# A nanobody against a bacterial four-helix bundle protein

The target, a four-helix bundle protein from bacteria: MNSVAYDKAFSFALDIIELYKNLTLKKREYVLSKQILRSGTSIGANIKEGINGQSKKDFLSKISIALKEAEETEYWIELLRYSNYIDDKTSSLLLENCKEIIKILVTTIKTTKMNLKL

The starting nanobody, numbered sequentially rather than by an antibody convention: QVQLVESGGGLVQAGGSLRLSCAASGRTYGIKAMGWFRQAPGKEREFVAVVRVITGITDYAHSVKGRFTISRDNAKNTVYLQMNSLKPEDTAVYYCAVRAHYYDEGPIIYWGQGTQVTVSS

This is the structural model for those sequences.
Amino acid sequence: MNSVAYDKAFSFALDIIELYKNLTLKKREYVLSKQILRSGTSIGANIKEGINGQSKKDFLSKISIALKEAEETEYWIELLRYSNYIDDKTSSLLLENCKEIIKILVTTIKTTKMNLKL
Amino acid sequence: QVQLVESGGGLVQAGGSLRLSCAASGRTYGIKAMGWFRQAPGKEREFVAVVRVITGITDYAHSVKGRFTISRDNAKNTVYLQMNSLKPEDTAVYYCAVRAHYYDEGPIIYWGQGTQVTVSS
């Protein structure tokens, strides 16, 4: 795993935490906000577990979970956008960053699977 | 690293308007806030305006409230400062600033090189 993926996921998690605070304190939205907080902060957590794992199989497993969490987070961003809890500027920025993380994770999984066959 | 490119400064008569721009490039995914500071001759650098990237929440120095508006274009990582009803007291070098936060690094403030704004009476 390159450090860029973890660095991006960490910074994204900080964005998600700021969003969560705004949704709960200013918008009084308590349900979708919890969902996006869990999934959005779990991306980096799973990447970190994978990096610290003891085998390539452990790494692949954790990175695969991180990908699922990123895809789930993309879904919550879209719901918040179309339910008018966040504006287009915020949702576009979050989606761009989330999709970049997804792209990196997909490539990492593909490369790791190839390396395991060697 | 984040690189900042400012534009829009110049000379304007009192009561006039200017629009400053600052484009950020590089590791922009870490930017949490974008803003403007200014420094007049013989004075310390002072806060002018800030916008939070995710929430869009803005804040302004008391001296510019109602006259200046900060805004952001997320597609280009660009922040703007619309300065209306300019006064000679607004004469200063205006600095773009961004606060960014990355893994293993605490909050980092990146500064532009500044753009001169001169308001003549």

All structures and binding effects described here come from computation, not measurement.

## 1. Position 30

The first round mutates the nanobody's glycine 30 to aspartate, and the result is inferior by the score. Gly30, in CDR1, only grazes the target's Ser11, and with aspartate there no reliable complex is predicted. A negative charge may be unwelcome along a target helix that already bears Asp7 and Asp15. The starting design remains the template.

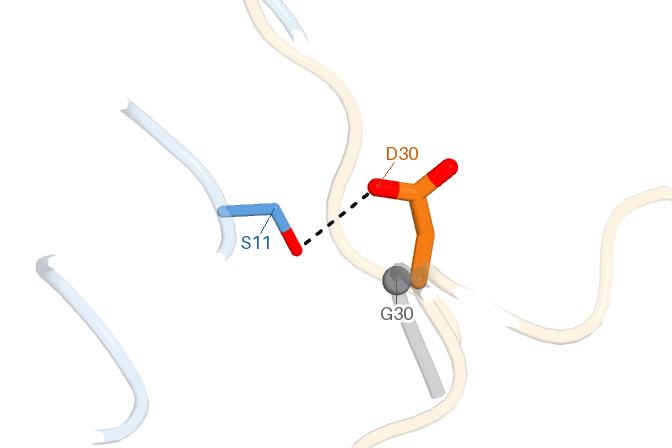
Glycine 30 to aspartate beside the target's Ser11, with the old residue in gray, the new in orange and the target in blue. Each close-up shows one of several predicted models, with close polar atoms joined by dashes; the discussion ignores those that don't recur across predictions.

## 2. Position 103

Changing tyrosine 103 to arginine gives a design that is inferior by the score. In CDR3, Tyr103 lies against the target's Tyr6 and Phe10 and forms a backbone hydrogen bond with its Asp7. The variant has no dependable placement, perhaps because a flexible, charged chain replaces a ring poorly among aromatic neighbors. Tyrosine stays.

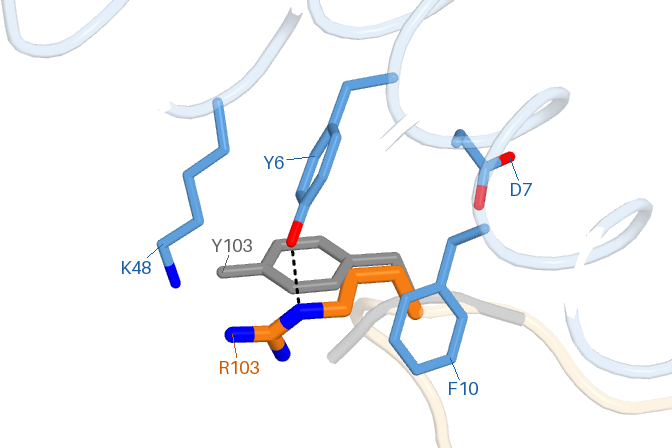
Tyrosine 103 to arginine, with the target's Tyr6, Asp7, Phe10 and Lys48.

## 3. Positions 30 and 105

Glycine 30 to serine, together with glutamate 105 to arginine, is superior by the score. Ser30 brushes the target's Ser11 as glycine did, and neither residue at CDR3 position 105 holds a steady contact. Elsewhere, the binder's Thr55 gains a hydrogen bond to the target's Glu18, while its Tyr29, Ile54 and Tyr103 give up some contact. These shifts do not clearly explain the gain or assign it to either mutation. Both enter the template.

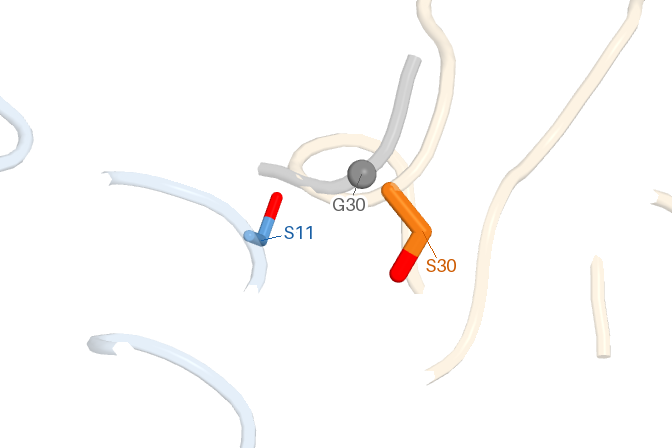
Glycine 30 to serine, next to the target's Ser11.

## 4. Positions 29 and 54

With tyrosine 29 to glutamine and isoleucine 54 to serine, the design is far inferior by the score. Tyr29 in CDR1 rests on the target's Asp7 and Lys8, with hydrogen bonds to Asp7 and, through the backbone, Ser11. Ile54 in CDR2 meets the target's Asp15 and Leu93 and makes a backbone hydrogen bond with Thr90. The variant cannot be placed with confidence. Both mutations remove nonpolar surface, and either could be responsible, so neither is kept.

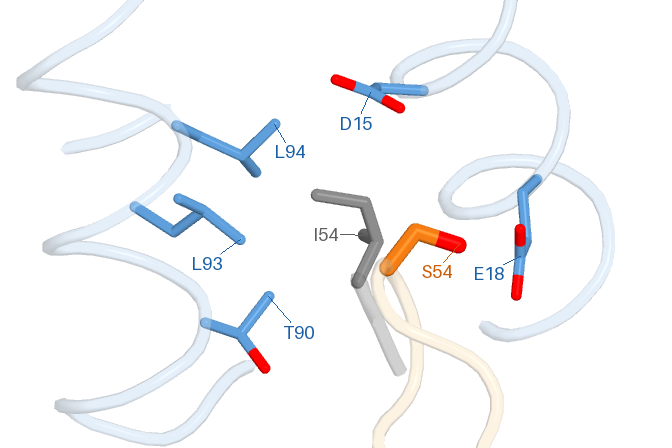
Isoleucine 54 to serine, laid onto the template's pose near the target's Asp15, Thr90, Leu93 and Leu94.

## 5. Positions 29, 30 and 101

This round combines tyrosine 29 to arginine, serine 30 to glutamine and histidine 101 to methionine, and is inferior by the score. Arg29 abandons the tyrosine's site for a hydrogen bond to the target's Asn97 and a salt bridge with its Glu100. Gln30 hydrogen-bonds to the target's Asp7 and Ser11, and Met101 in CDR3 touches its Leu14 as histidine did. The new polar links may not repay the loss of the ring, though no mutation is tested alone. The template stands.

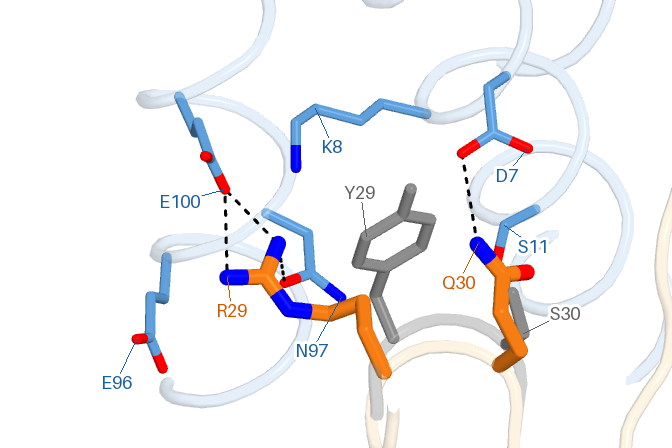
Tyrosine 29 to arginine and serine 30 to glutamine, with the target's Asp7, Lys8, Ser11, Asn97 and Glu100.

## 6. Position 54

Isoleucine 54 to valine is about level with the template by the score. Valine keeps the contact with the target's Asp15 and the backbone bond to Thr90 but no longer reaches Leu93, while the binder's Tyr103 picks up the target's Met1. A slightly shorter hydrocarbon side chain seems tolerable here. Isoleucine is retained.

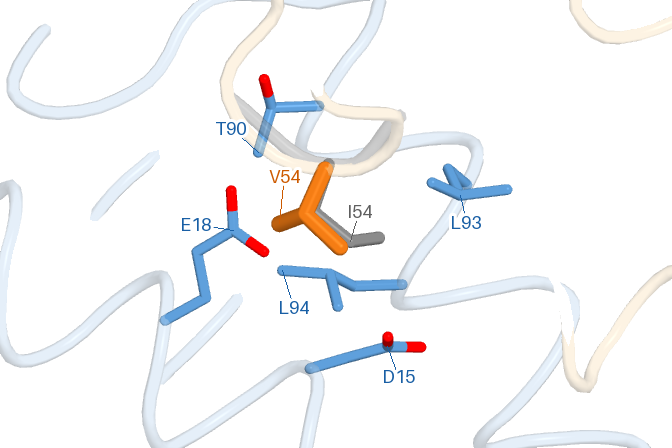
Isoleucine 54 to valine among the target's Asp15, Glu18, Thr90, Leu93 and Leu94.

## 7. Position 54

Mutating isoleucine 54 to glutamine yields a variant far inferior by the score. No trustworthy pose replaces the one in which isoleucine meets the target's Asp15 and Leu93. Set beside valine, this suggests that polarity matters more than a small change in size: an amide is costly to bury against leucine. The mutation is dropped.

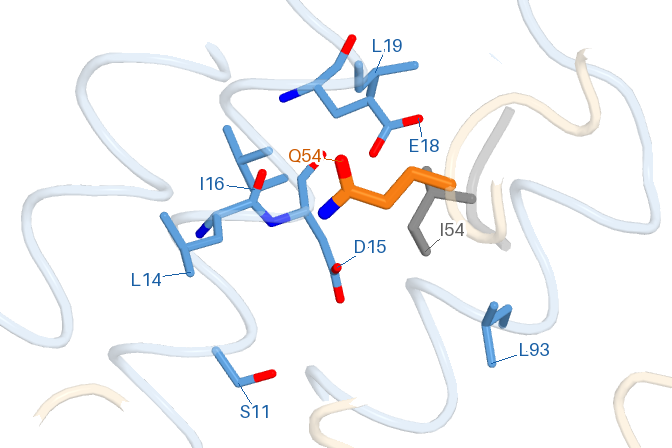
Isoleucine 54 to glutamine, laid onto the template's pose near the target's Leu14, Asp15, Glu18, Leu19 and Leu93.

## 8. Position 105

Arginine 105 to glycine proves inferior by the score. Neither residue touches the target steadily, and the binder's Ile54 even regains the target's Leu94, so contacts do not account for the result. Glycine might loosen CDR3, or the lost charge might matter at a distance. Arg105 remains.

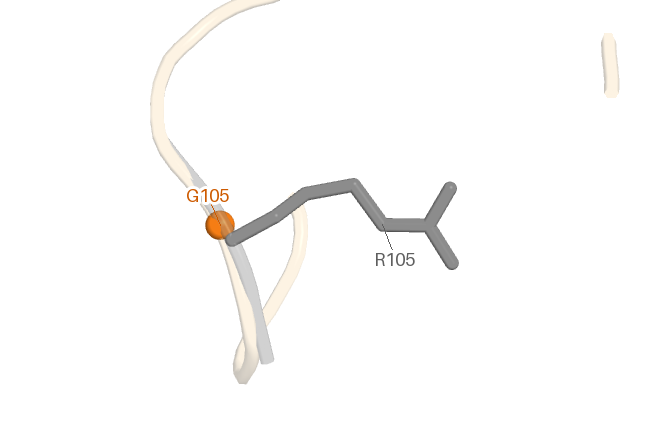
Arginine 105 to glycine, with no target residue close enough to be drawn.

## 9. Positions 53, 54 and 57

Three CDR2 mutations, valine 53 to alanine, isoleucine 54 to aspartate and isoleucine 57 to arginine, together are far inferior by the score. Val53 and Ile57 only skim the target's Leu93 and Asn22, respectively, and the variant has no credible pose. Asp54 is a plausible but unproven cause, since it would bring a carboxylate close to the target's Asp15 and leucines. None is carried forward.

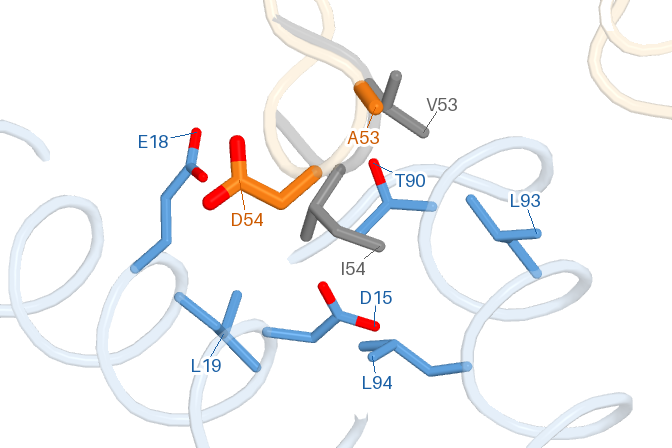
Isoleucine 54 to aspartate and valine 53 to alanine, laid onto the template's pose near the target's Asp15, Glu18, Leu19, Leu93 and Leu94.

## 10. Positions 29 and 32

Pairing tyrosine 29 to phenylalanine with lysine 32 to glutamine leaves the design inferior by the score. Phe29 lies on the target's Asp7, Lys8 and Ser11 but makes neither of the tyrosine's hydrogen bonds. Lys32, also in CDR1, hydrogen-bonds to the side chain and backbone of the target's Ser11, leans on Leu14 and forms a salt bridge with Asp15. Gln32 retains only a faint touch on Leu14. The lost polar bonds probably explain the decline, and the template is unchanged.

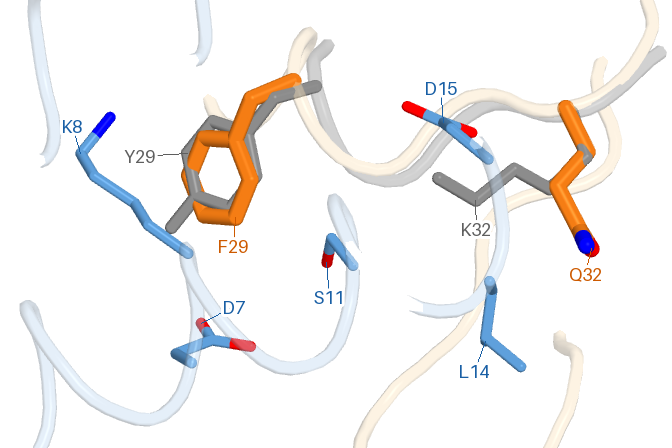
Tyrosine 29 to phenylalanine and lysine 32 to glutamine, with the target's Asp7, Lys8, Ser11, Leu14 and Asp15.

## 11. Positions 29, 30 and 52

Tyrosine 29 to aspartate, serine 30 to asparagine and arginine 52 to phenylalanine make a variant that is far inferior by the score. Its position on the target is uncertain. Asp29 would put a negative charge where the ring meets the target's Asp7, and Phe52 removes a CDR2 positive charge at the edge of its Glu18. Either could hurt, as could replacing Ser30 beside the target's Ser11. All three are discarded.

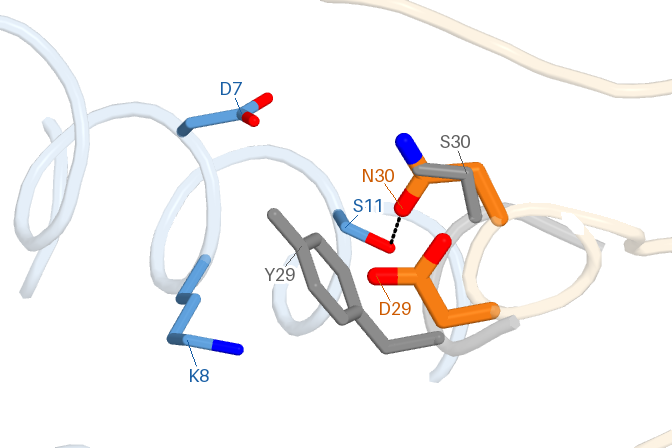
Tyrosine 29 to aspartate and serine 30 to asparagine, with the target's Asp7, Lys8 and Ser11.

## 12. Position 103

Tyrosine 103 to arginine, now made in the template carrying Ser30 and Arg105, is inferior by the score. This time a pose is predicted: arginine covers the target's Tyr6, Asp7 and Phe10, as tyrosine does, and adds a salt bridge with Asp7. The binder's Tyr29, however, loses its hydrogen bond to that aspartate. The two may compete for it, and both arginine variants suggest that a ring suits this aromatic patch better. Tyr103 is kept.

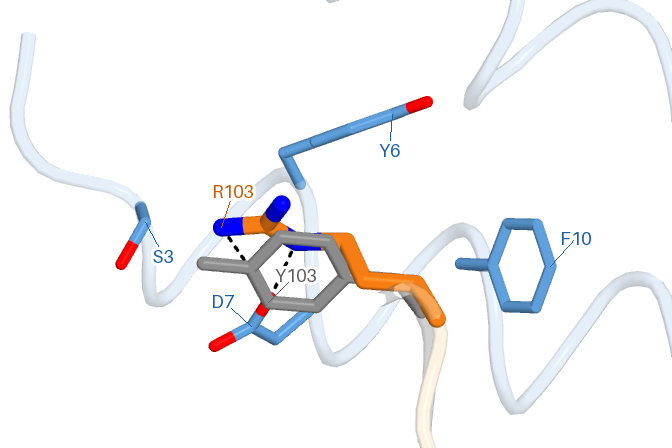
Tyrosine 103 to arginine, with the target's Ser3, Tyr6, Asp7 and Phe10.

## 13. Position 101

The single mutation histidine 101 to isoleucine is superior by the score. Both side chains sit against the target's Leu14, so the gain comes without a new partner. A branched hydrocarbon probably matches leucine better than a polar imidazole does, and it needs no hydrogen bonds when shielded from water. Ile101 joins the template.

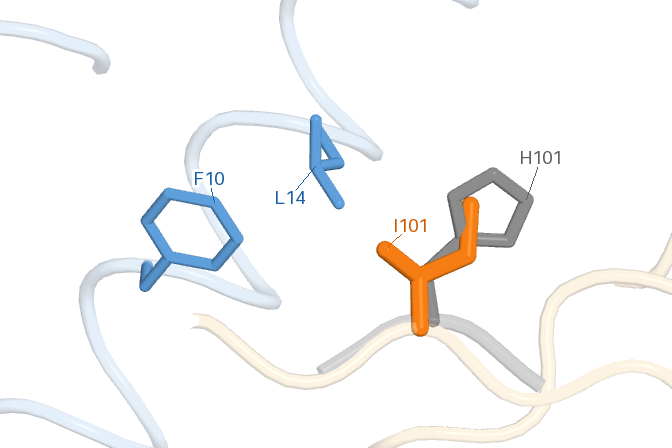
Histidine 101 to isoleucine, beside the target's Phe10 and Leu14.

## 14. Position 99

When arginine 99 is changed to glutamate, the design is superior by the score. This CDR3 position has no lasting target contact before or after, leaving the cause unclear. The charge reversal runs opposite to the one adopted at position 105, which argues against a simple net-charge rule. Glu99 is carried forward.

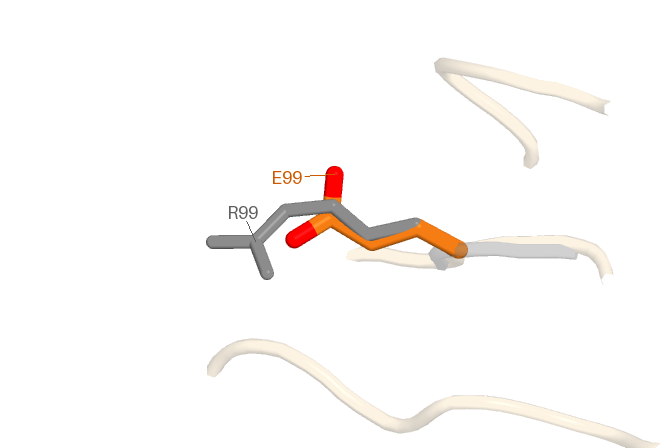
Arginine 99 to glutamate, with no target residue near enough to be drawn.

## 15. Positions 52, 54 and 102

The combination of arginine 52 to asparagine, isoleucine 54 to valine and tyrosine 102 to tryptophan is far inferior by the score. In the current template, Arg52 forms a salt bridge with the target's Glu18, Ile54 reaches both its Leu93 and Leu94, and Tyr102 in CDR3 lightly touches its Asp7 and Phe10. The variant has no reliable pose. Valine alone was neutral in an earlier template, so suspicion leans toward the lost salt bridge or the bulkier ring. The template stays.

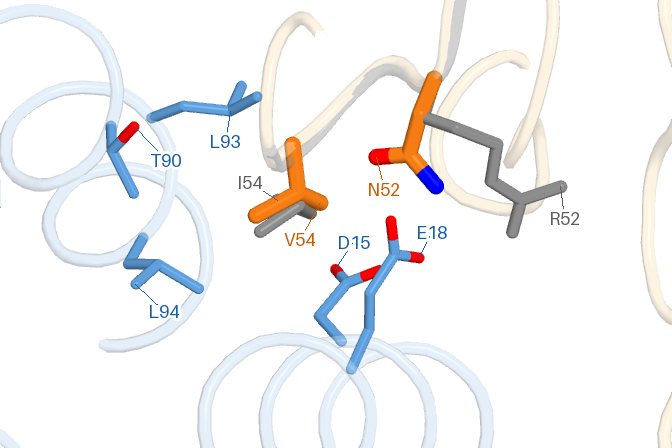
Isoleucine 54 to valine and arginine 52 to asparagine, laid onto the template's pose near the target's Asp15, Glu18, Leu93 and Leu94.

## 16. Position 32

Lysine 32 to valine is, by the score, far inferior. The prediction no longer settles on a convincing complex. Valine can supply neither the hydrogen bonds to the target's Ser11 nor the salt bridge with its Asp15. Along with the glutamine variant, this points to a need for both lysine's reach and its charge. Lys32 is retained.

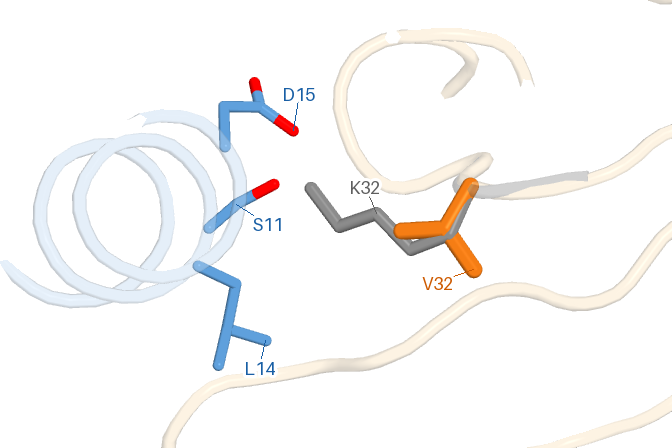
Lysine 32 to valine, laid onto the template's pose near the target's Ser11, Leu14 and Asp15.

## 17. Positions 54, 55 and 103

Isoleucine 54 to leucine, threonine 55 to isoleucine and tyrosine 103 to tryptophan jointly give a design superior by the score. Leu54 keeps the isoleucine's contacts and extends its packing to the target's Glu18, Leu19 and Thr90. Ile55 still lies on the target's Glu18 and Asn22, trading the threonine's hydrogen bond for contact with Leu19. Trp103 covers the target's Tyr6, Asp7 and Phe10 with a larger ring.

The binder's framework residue Asn74 lets go of the target's Lys89. Fuller nonpolar packing apparently outweighs the lost hydrogen bonds, although the credit cannot be divided. All three mutations enter the template.

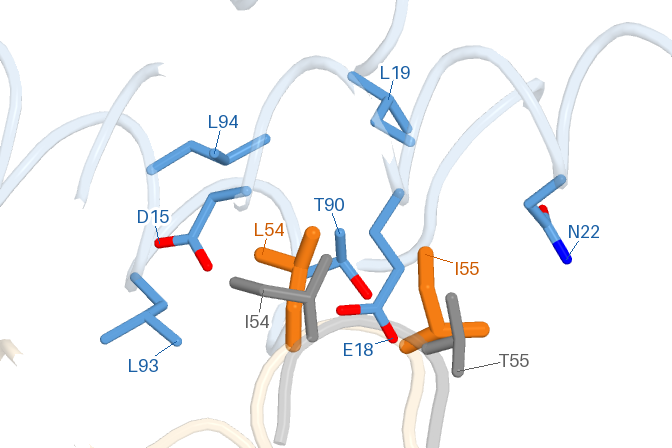
Isoleucine 54 to leucine and threonine 55 to isoleucine, with the target's Asp15, Glu18, Leu19, Asn22, Thr90, Leu93 and Leu94.

## 18. Position 54

Mutating leucine 54 to lysine makes the design far inferior by the score. Lysine forms a salt bridge with the target's Asp15 and still touches Leu93, but loses Glu18, Leu19, Leu94 and Thr90, including the backbone bond. Even a complementary charge seems unable to replace hydrocarbon packed among these leucines. Leu54 stays.

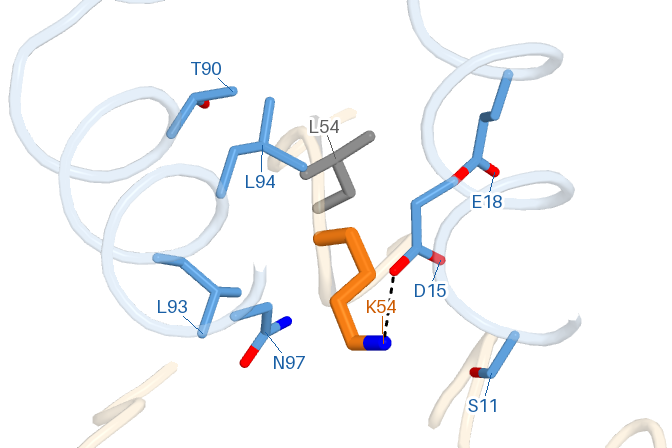
Leucine 54 to lysine, with the target's Asp15, Glu18, Thr90, Leu93 and Leu94.

## 19. Positions 29 and 55

Tyrosine 29 to isoleucine, with isoleucine 55 to threonine, is far inferior by the score. Ile29 keeps the target's Lys8 and the backbone bond to Ser11 and reaches Asn97, but loses Asp7 altogether. Thr55 recovers its hydrogen bond to the target's Glu18 and gives up Leu19. Earlier templates carried threonine, so losing the tyrosine may be the greater cost, though the pair is not separated. Neither is adopted.

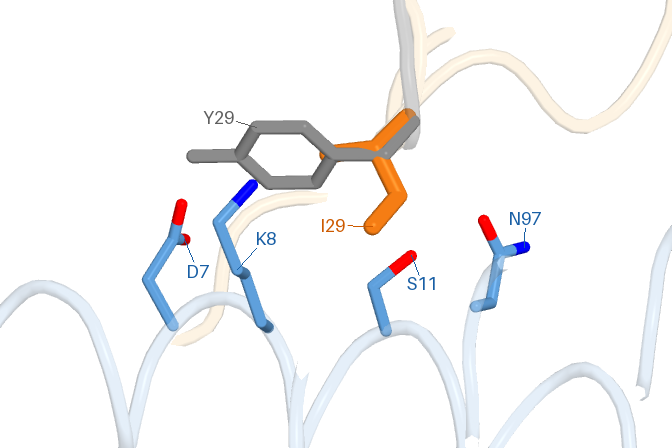
Tyrosine 29 to isoleucine, with the target's Asp7, Lys8, Ser11 and Asn97.

## What this target wants from a binder

The best design is the template from round 17, which is far superior to the starting nanobody by the score and has a confidently predicted interface. It carries Ser30, Leu54, Ile55, Glu99, Ile101, Trp103 and Arg105.

Its sequence is: QVQLVESGGGLVQAGGSLRLSCAASGRTYSIKAMGWFRQAPGKEREFVAVVRVLIGITDYAHSVKGRFTISRDNAKNTVYLQMNSLKPEDTAVYYCAVEAIYWDRGPIIYWGQGTQVTVSS

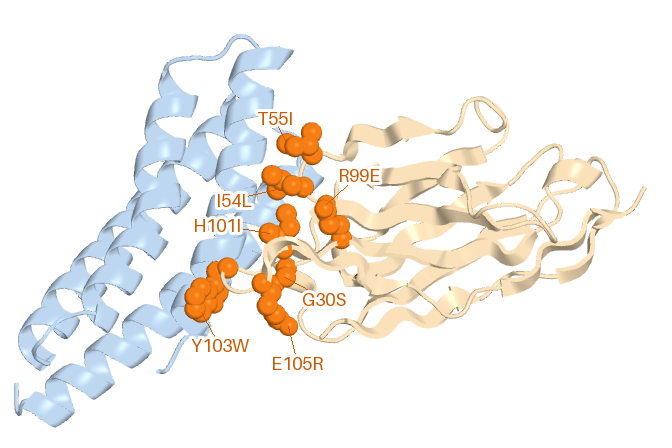
The final complex, with the target in pale blue, the binder in pale orange and the side chains that differ from the start as orange spheres.

The predictions favor nonpolar side chains over the target's hydrophobic patches. Binder position 54 is especially sensitive and suits an aliphatic residue, here leucine, reaching the target's Leu19, Leu93 and Leu94. The binder's Ile55 extends that cover, its Ile101 meets the target's Leu14, and an aromatic ring at 103 lies against the target's Tyr6 and Phe10.

They also favor specific partners for the target's polar residues. The binder's Lys32 engages Ser11 and Asp15, and its Tyr29 offers both a ring and a hydrogen bond to Asp7. Every design lacking that tyrosine is inferior, although each carries other mutations. The binder's Arg27 and Arg52 pair with the target's Asp7 and Glu18, but neither is tested alone. Its Glu99 and Arg105 are preferred for reasons the contacts do not reveal.

The predictions disfavor polar or charged residues at binder position 54, aspartate at 30, arginine at 103 and the removal of Lys32. On this surface, a new salt bridge is not predicted to strengthen binding when it costs a well-fitted ring or nonpolar side chain.